# Nanobody substitutions against a Flavobacterium tRNA_anti-like protein

The target is a tRNA_anti-like protein from Flavobacterium, or possibly one domain of it.

Target sequence: MKKSFKIGLIGLLLVAVAGYFGYRYVYHSERRDVQKEAAAFTLKALDLHQAFVANTEKANATYLEKATEVSGTVTATEGNQLILDEKVVCISQTPLTTKVGAKVTVKGRVIGYDDFLDEIKMDQCTLIP

Starting nanobody, numbered sequentially along the chain: EVQLVESGGGVVQPGRSLRLSCAASGFTISNFTMHWVRQAPGKGLEWIGNIYRNGKTEYNPSLKSLVTISRDDSTNTLYLQMNSLRAEDTAIYYCARDTPLSSYSDGFDGAGYWGKGTLVTVSS

Modelled complex:
């Protein structure tokens, strides 16, 4: 294998490793127990989405990293994930037991808004009775 | 069980077009980011592009003018349209489902479910 090819592969690996550790640092610096926190906000999934669409910078300042209860209709579910109203992706540490079409409230941490996908991500999510 | 089965490969003449299919089972394809990746003989994996849950697509800039990714939710099938094929497009073509979490990666990082691939040979 030519030296330039090996250098290219090493460069790609270093970028991937740096990205992984940057990702790990951000997540690990946020190691609080969201389930034990009182929710800072309670609102509908579509209202949370609208807040981010209307002014993403302001919505980030308001909701990012906050324990939030979000209510809506399950539009997709897979293992440890569900999606509310096609707009809020809820990621859990354990399987979420629910059905597409169910109206639920999820408590979790708002971790970001993807303006390309037009979706809000939440992690450490649990279903609220 | 999650399965991805690619089809539509074969021998094709340079300059022709080819459409590959990826039949998905065990999950709803529109709930995941889906990728196309290829591997030419003796080369590493090359990311072709993806389609997100909302139907938007993203492509490897070097291939953008030659490829189109689409999805038919009613048949749970992913497609790759390739135009103006060249000998250098000879490769095994894979579809892949991204991880359950929405990925930040612009390219495939290898963490998802993979099909077994379909061989495309561009030869006169």
């Amino acid at each position: 294998m030519k030296k330039s090819f090996k250098i290219g592969l090493i460069g790609l690996l270093l970028v991937a490793v740096a990205g992984y550790f940057g990702y790990r640092y951000v997540y690990h610096s946020e190691r609080r127990d969201v389930q034990k926190e009182a929710a800072a906000f309670t609102l509908k999934a579509l209202d949370l989405h609208q807040a981010f669409v209307a002014n993403t910078e302001k919505a980030n300042a308001t909701y990012l990293e906050k324990a939030t209860e979000v209510s809506g209709t399950v539009t997709a579910t897979e293992g440890n994930q569900l999606i509310l109203d096609e707009k809020v992706v809820c990621i859990s540490q354990t399987p979420l037991t629910t059905k597409v079409g169910a109206k639920v409230t999820v408590k979790g941490r708002v971790i970001g808004y993807d303006d390309f996908l037009d979706e809000i991500k939440m992690d450490q999510c649990t279903l609220i009775p | 069980e999650v399965q991805l089965v690619e089809s539509g490969g074969g021998v094709v003449q340079p300059g022709r077009s080819l459409r590959l299919s990826c039949a998905a089972s065990g999950f709803t394809i529109s709930n995941f980011t889906m990728h196309w990746v290829r591997q030419a003989p003796g080369k590493g994996l090359e990311w072709i592009g993806n389609i997100y849950r909302n139907g938007k697509t993203e492509y490897n800039p070097s291939l953008k003018s030659l490829v189109t990714i689409s999805r038919d939710d009613s048949t749970n099938t992913l497609y790759l349209q390739m135009n103006s094929l060249r000998a250098e497009d000879t490769a095994i073509y894979y579809c892949a489902r991204d991880t359950p979490l929405s990925s930040y990666s612009d390219g495939f990082d290898g963490a998802g479910y993979w099909g077994k691939g379909t061989l495309v040979t561009v030869s006169s």

All structures and outcomes described here are computed predictions, and none has been tested in an experiment.

Trial 1. Arg53Lys exchanges one positive side chain for another in the binder's CDR2. The starting design has no reliable placement on the target, so no contacts can be assigned to Arg53. The variant ranks worse, and the starting design remains the parent, meaning the best design so far and the base for the next trial. The lysine variant cannot be placed either, so there are no contacts to explain the difference.

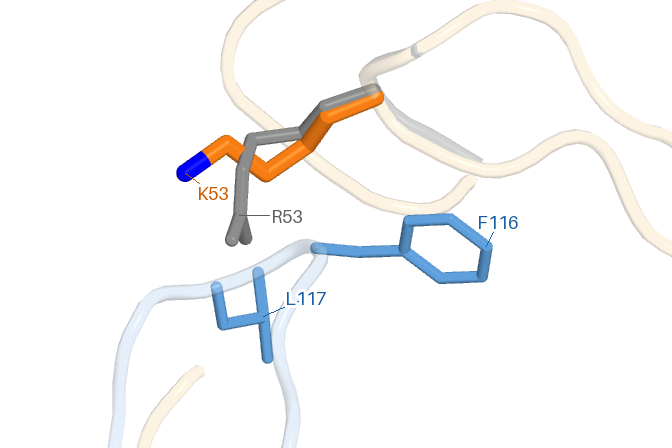
Arg53Lys near target Phe116 and Leu117, with the old binder overlaid on the new pose, the old side chain gray, the new one orange and target residues blue. Here and below, any dashes link polar atoms that lie close in one sampled model; only those that persist from model to model count as bonds in the text.

Trial 2. Glu58Arg reverses a charge in CDR2, again at a residue whose contacts are unknown. Predicted affinity rises, and this variant becomes the parent. The binder now has a defined position on the target, although Arg58 makes no consistent contact. The site includes several acidic residues, so trading a negative charge for a positive one may improve the overall electrostatic match.

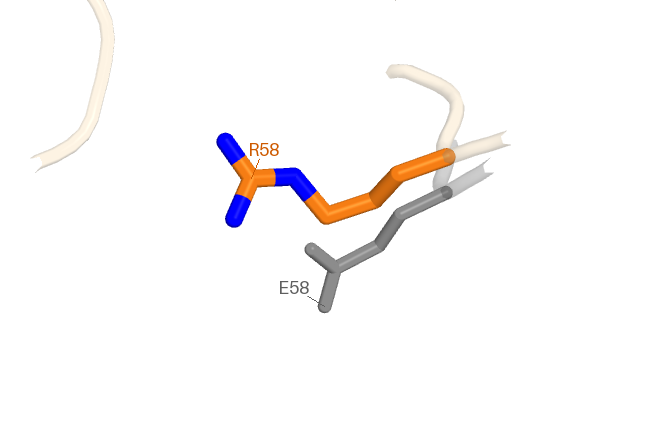
Glu58Arg, with no target residue near enough to be drawn.

Trial 3. Tyr52Phe/Leu101Arg alters two loops. In CDR2, Tyr52 rests against target Phe116 and Leu117. In CDR3, Leu101 lies across target strand residues Ala76, Thr77, Glu78, Gln81 and Ile83, and its backbone hydrogen-bonds to Gln81. The pair ranks far worse than the parent and is dropped. The model no longer settles on a binding position. A long, charged side chain in place of a well-packed leucine seems more disruptive than the loss of a hydroxyl, but the trial does not separate the two.

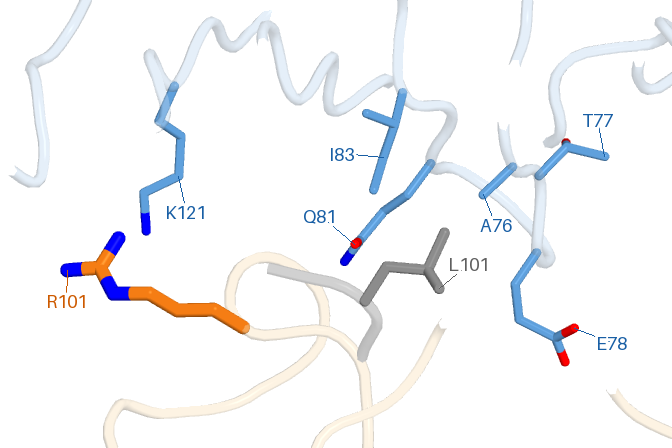
Leu101Arg overlaid on the parent's pose, with target Ala76, Thr77, Glu78, Gln81 and Ile83.

Trial 4. Lys56Trp puts a large aromatic ring in CDR2, where the lysine leans on target Phe116 and hydrogen-bonds to its backbone. The substitution is predicted to weaken binding greatly, so Lys56 stays. The variant's placement is uncertain. Tryptophan probably cannot reproduce the way a flexible lysine lies against this residue while also reaching its backbone.

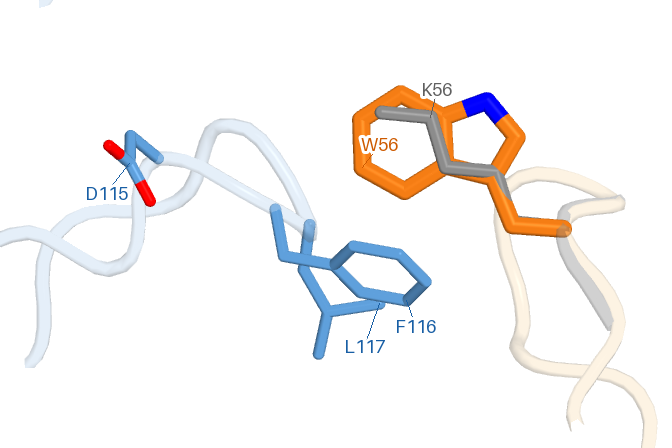
Lys56Trp overlaid on the parent's pose, beside target Asp115, Phe116 and Leu117.

Trial 5. Leu101Trp/Tyr104His changes two CDR3 residues: Leu101, which covers the target patch around Ala76 and Ile83, and Tyr104, which contacts target Phe116 and Leu117. Predicted affinity falls sharply and the parent is kept. No dependable interface emerges. Tryptophan may be too bulky for the space that leucine fills, though the histidine could also contribute.

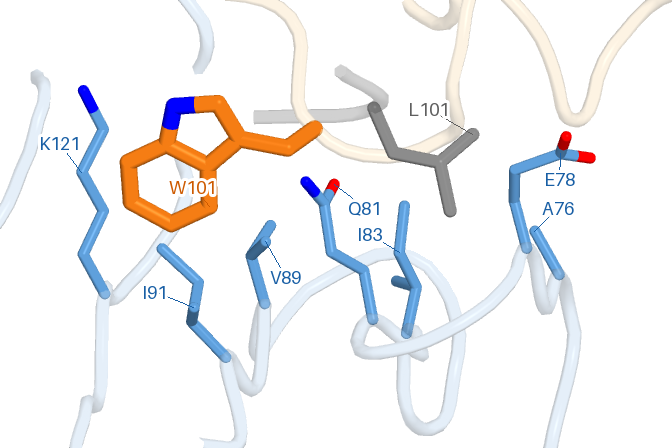
Leu101Trp among target Ala76, Glu78, Gln81, Ile83, Val89 and Ile91.

Trial 6. Asn54Tyr/Tyr104Gln replaces two binder residues that meet the same target loop. Asn54, in CDR2, hydrogen-bonds to the backbone of target Phe116 and touches Leu117, while Tyr104 lies against both. This variant ranks worse and is set aside. It cannot be positioned with confidence. A tyrosine is unlikely to preserve the backbone hydrogen bond of a short asparagine, but neither substitution is tested alone.

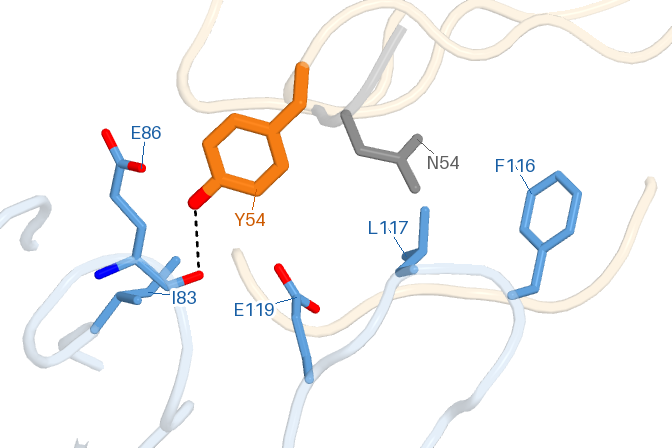
Asn54Tyr with target Ile83, Glu86, Phe116, Leu117 and Glu119.

Trial 7. Leu101Glu places an acid where the binder's leucine contacts target Ala76, Thr77, Glu78, Gln81 and Ile83. The result is a large fall in predicted affinity, and the leucine is retained. This single change is enough to leave the binder without a defined pose. A carboxylate is costly to bury against alanine and isoleucine, and it may also be repelled by target Glu78.

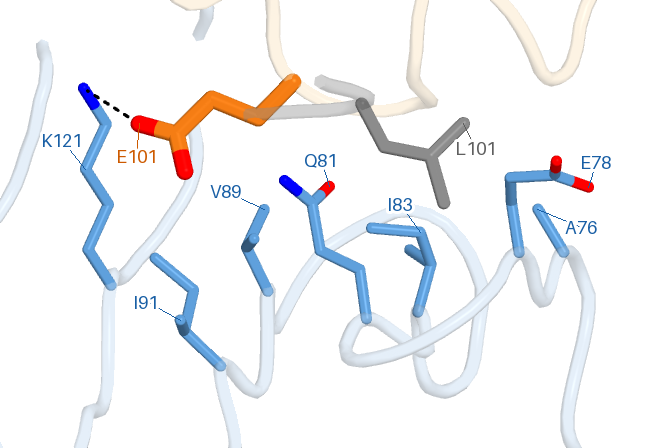
Leu101Glu among target Ala76, Glu78, Gln81, Ile83 and Lys121.

Trial 8. Asn54Trp/Leu101Asn enlarges the CDR2 residue that bonds to the backbone of target Phe116, and makes the CDR3 residue on the target's Ala76 and Ile83 patch polar. The design ranks far worse and is discarded. Its position on the target is unresolved. Asparagine is close to leucine in size, which hints that position 101 needs nonpolar character too, although tryptophan at 54 might account for the loss by itself.

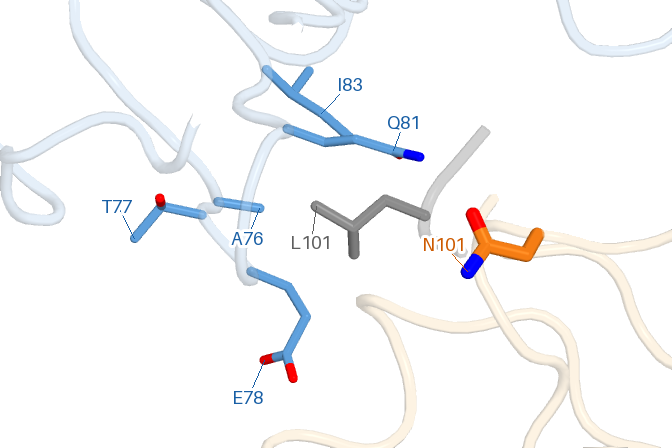
Leu101Asn overlaid on the parent's pose, with target Ala76, Thr77, Glu78, Gln81 and Ile83.

Trial 9. Tyr104Ser removes the CDR3 ring that lies against target Phe116 and Leu117, leaving a small polar side chain. It is predicted to strengthen binding and is carried forward with Glu58Arg. Ser104 still touches Leu117, and binder Arg53 gains a hydrogen bond to the backbone of target Glu86. The ring is apparently dispensable, and a smaller neutral residue may let the loops seat more closely.

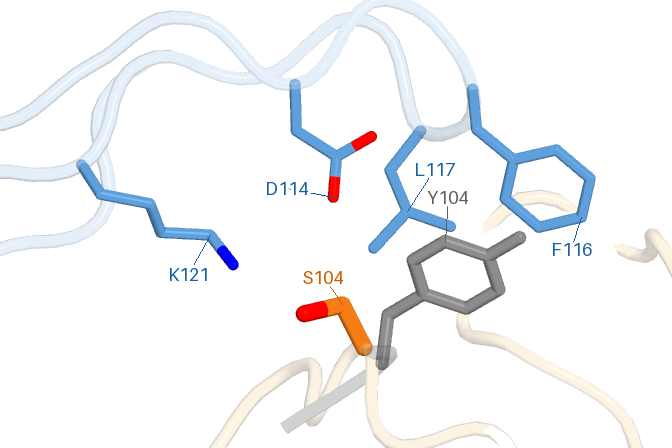
Tyr104Ser beside target Asp114, Phe116, Leu117 and Lys121.

Trial 10. Arg97Tyr/Ser104Asp makes CDR3 more negative. In the parent, Arg97 forms a salt bridge with target Glu78, and Ser104 touches target Leu117. Predicted affinity falls steeply, so neither substitution is kept. The binder shifts, and neither new residue holds a consistent contact. Binder Pro100 and Ser102 pick up contacts with target Gln81, but Arg53 loses its hydrogen bond to target Glu86, Ser102 loses one to target Glu119, and Arg58 leaves target Phe116, which it touches in this parent. The missing salt bridge and repulsion between the new aspartate and target Asp114 are both plausible causes.

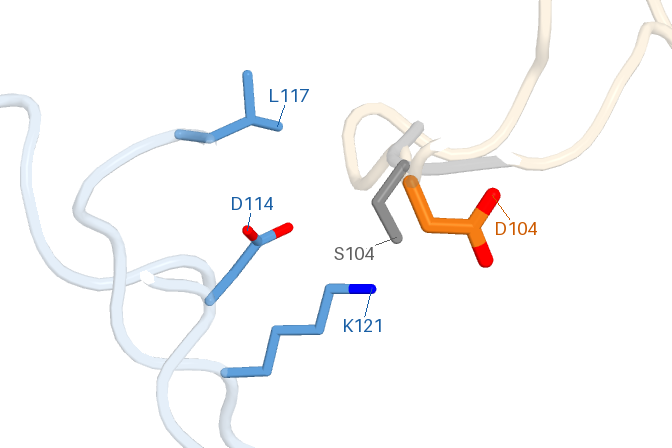
Ser104Asp with target Asp114, Leu117 and Lys121.

Trial 11. Tyr52Val swaps the CDR2 ring resting on target Phe116 and Leu117 for a short, branched side chain. The variant ranks far worse, and Tyr52 stays. Valine reaches the same two residues, but the binder moves: its Asn31 leaves target Ala76, and its Leu101 loses both the contact with target Thr77 and the backbone hydrogen bond to Gln81. Tyrosine may hold the binder at the spacing that lets its other loops fit.

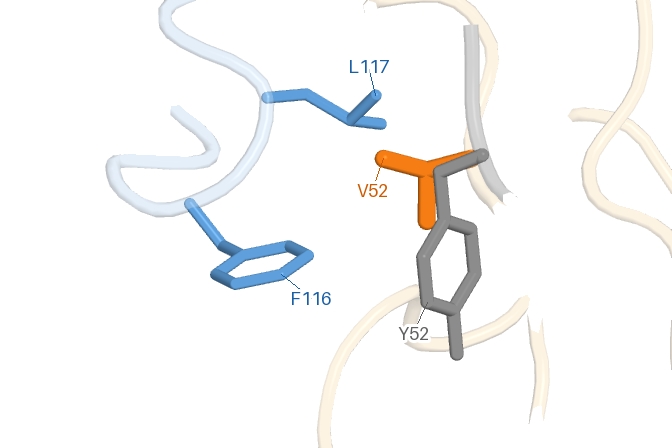
Tyr52Val against target Phe116 and Leu117.

Trial 12. Pro100Arg replaces a rigid CDR3 residue that only grazes target Gln81. The design ranks better and becomes the parent. Arg100 has similarly marginal contact with Gln81, so the contacts do not explain the gain. Extra positive charge near an acidic surface, or a less constrained backbone next to Leu101, could be responsible.

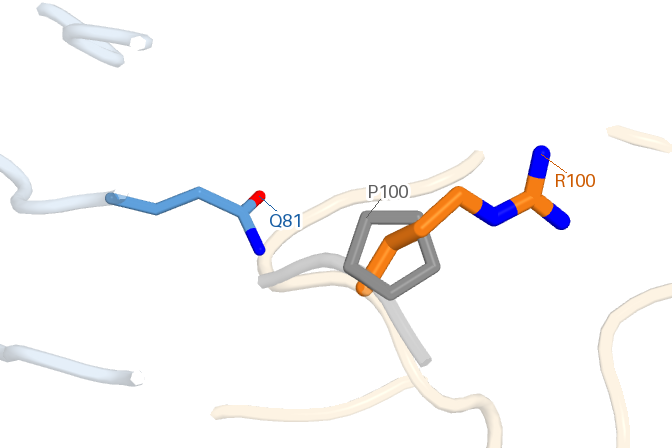
Pro100Arg near target Gln81.

Trial 13. Leu101Gly removes a binder side chain that now contacts target Leu82 as well as Ala76, Thr77, Glu78, Gln81 and Ile83. Binding is predicted to weaken greatly, and the parent stands. The model finds no reliable placement. Glycine could in principle keep the backbone hydrogen bond to Gln81, so the likely cost is lost side-chain packing, perhaps with added loop flexibility.

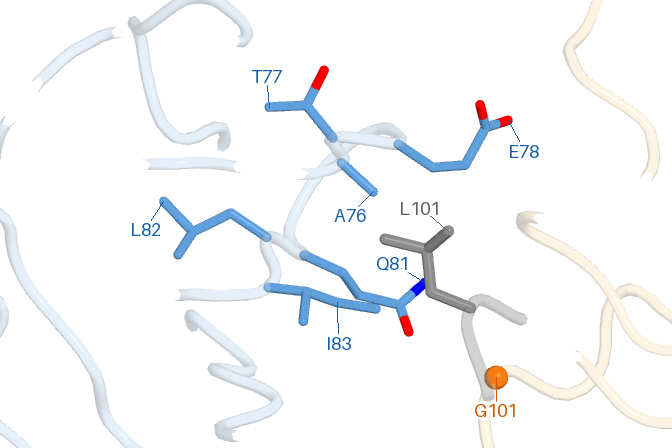
Leu101Gly overlaid on the parent's pose, with target Ala76, Thr77, Glu78, Gln81, Leu82 and Ile83.

Trial 14. Tyr52Met/Leu101Phe puts different hydrophobic shapes where Tyr52 meets target Phe116 and Leu117 and where Leu101 covers the strand patch. It ranks far worse and is not carried forward. Both new residues keep the old partners, Phe101 also reaches target Val89, and binder Thr99 gains a backbone hydrogen bond to target Gln81. However, binder Arg53 loses its salt bridge and hydrogen bond with target Glu86, and Ser104 loses the hydrogen bond it makes to target Asp114 in the parent. One or both new shapes may keep their packing at the expense of polar contacts elsewhere.

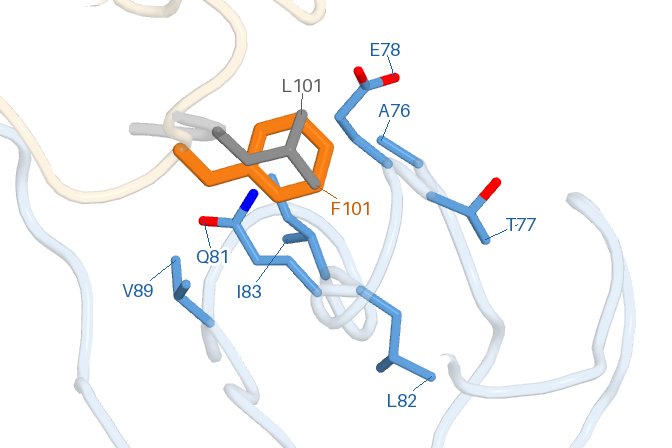
Leu101Phe among target Ala76, Thr77, Glu78, Gln81, Leu82, Ile83 and Val89.

Trial 15. Thr33Ala/Asp106Glu trims a CDR1 side chain and lengthens an acidic one in CDR3, neither of which is in regular contact with the target. Predicted affinity rises, and both substitutions are kept. The new residues make no lasting target contact either. An effect on loop shape is possible, but the contacts offer no explanation, and neither substitution can be credited alone.

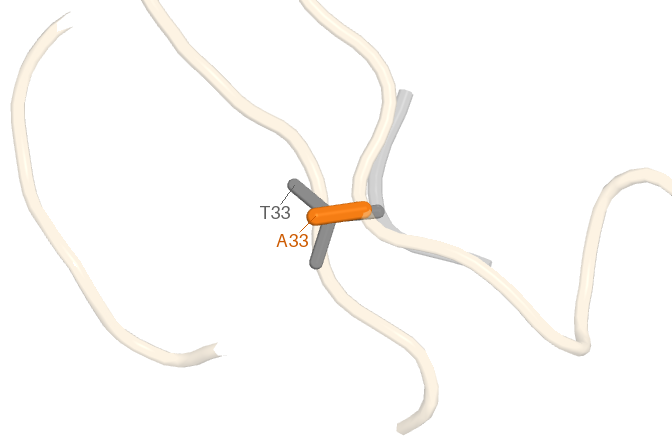
Thr33Ala, with no target residue near enough to be drawn.

The best design overall carries Thr33Ala/Glu58Arg/Pro100Arg/Tyr104Ser/Asp106Glu. It ranks far better than the start, and its interface is predicted with confidence.

Final sequence: EVQLVESGGGVVQPGRSLRLSCAASGFTISNFAMHWVRQAPGKGLEWIGNIYRNGKTRYNPSLKSLVTISRDDSTNTLYLQMNSLRAEDTAIYYCARDTRLSSSSEGFDGAGYWGKGTLVTVSS

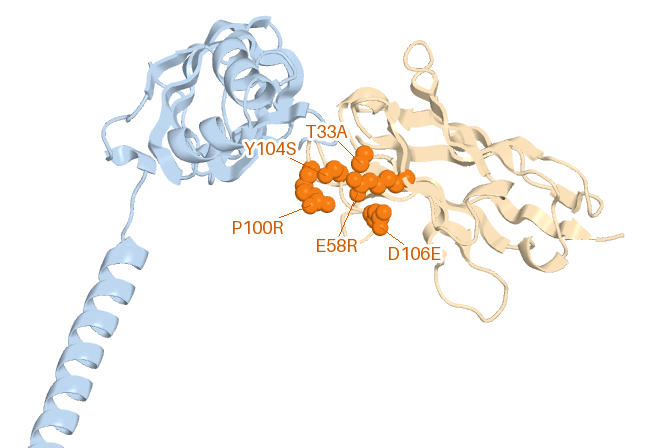
The whole final complex, with the target pale blue, the binder pale orange and the side chains that differ from the start as orange spheres.

Against this target, the predictions favor a binder that covers two patches. On the strands around target Ala76, Gln81 and Ile83, they favor a medium-sized aliphatic side chain at binder position 101, where every variant lacking leucine ranks far worse. On the target's Phe116 and Leu117 loop, they favor tyrosine at 52, with Asn54 and Lys56 hydrogen-bonding to the target backbone and Arg58 resting against Phe116. Position 104 does best with a small, neutral serine, which touches this loop and hydrogen-bonds to target Asp114.

Around these patches, the modelled interface engages the target's acids. Binder Arg53 forms salt bridges with Glu86 and Glu119, and binder Arg97 forms one with Glu78, which binder Phe32 also touches. Binder Ser102 hydrogen-bonds to target Glu119 and Lys121. The predictions favor keeping these contacts and having arginine at 58 and 100. They argue against an acid or glycine at 101, valine at 52, tryptophan at 56 and lysine in place of Arg53. With less certainty, because these changes come in pairs, they also discourage bulky rings at 54 or 101, the loss of Arg97 and an acid at 104.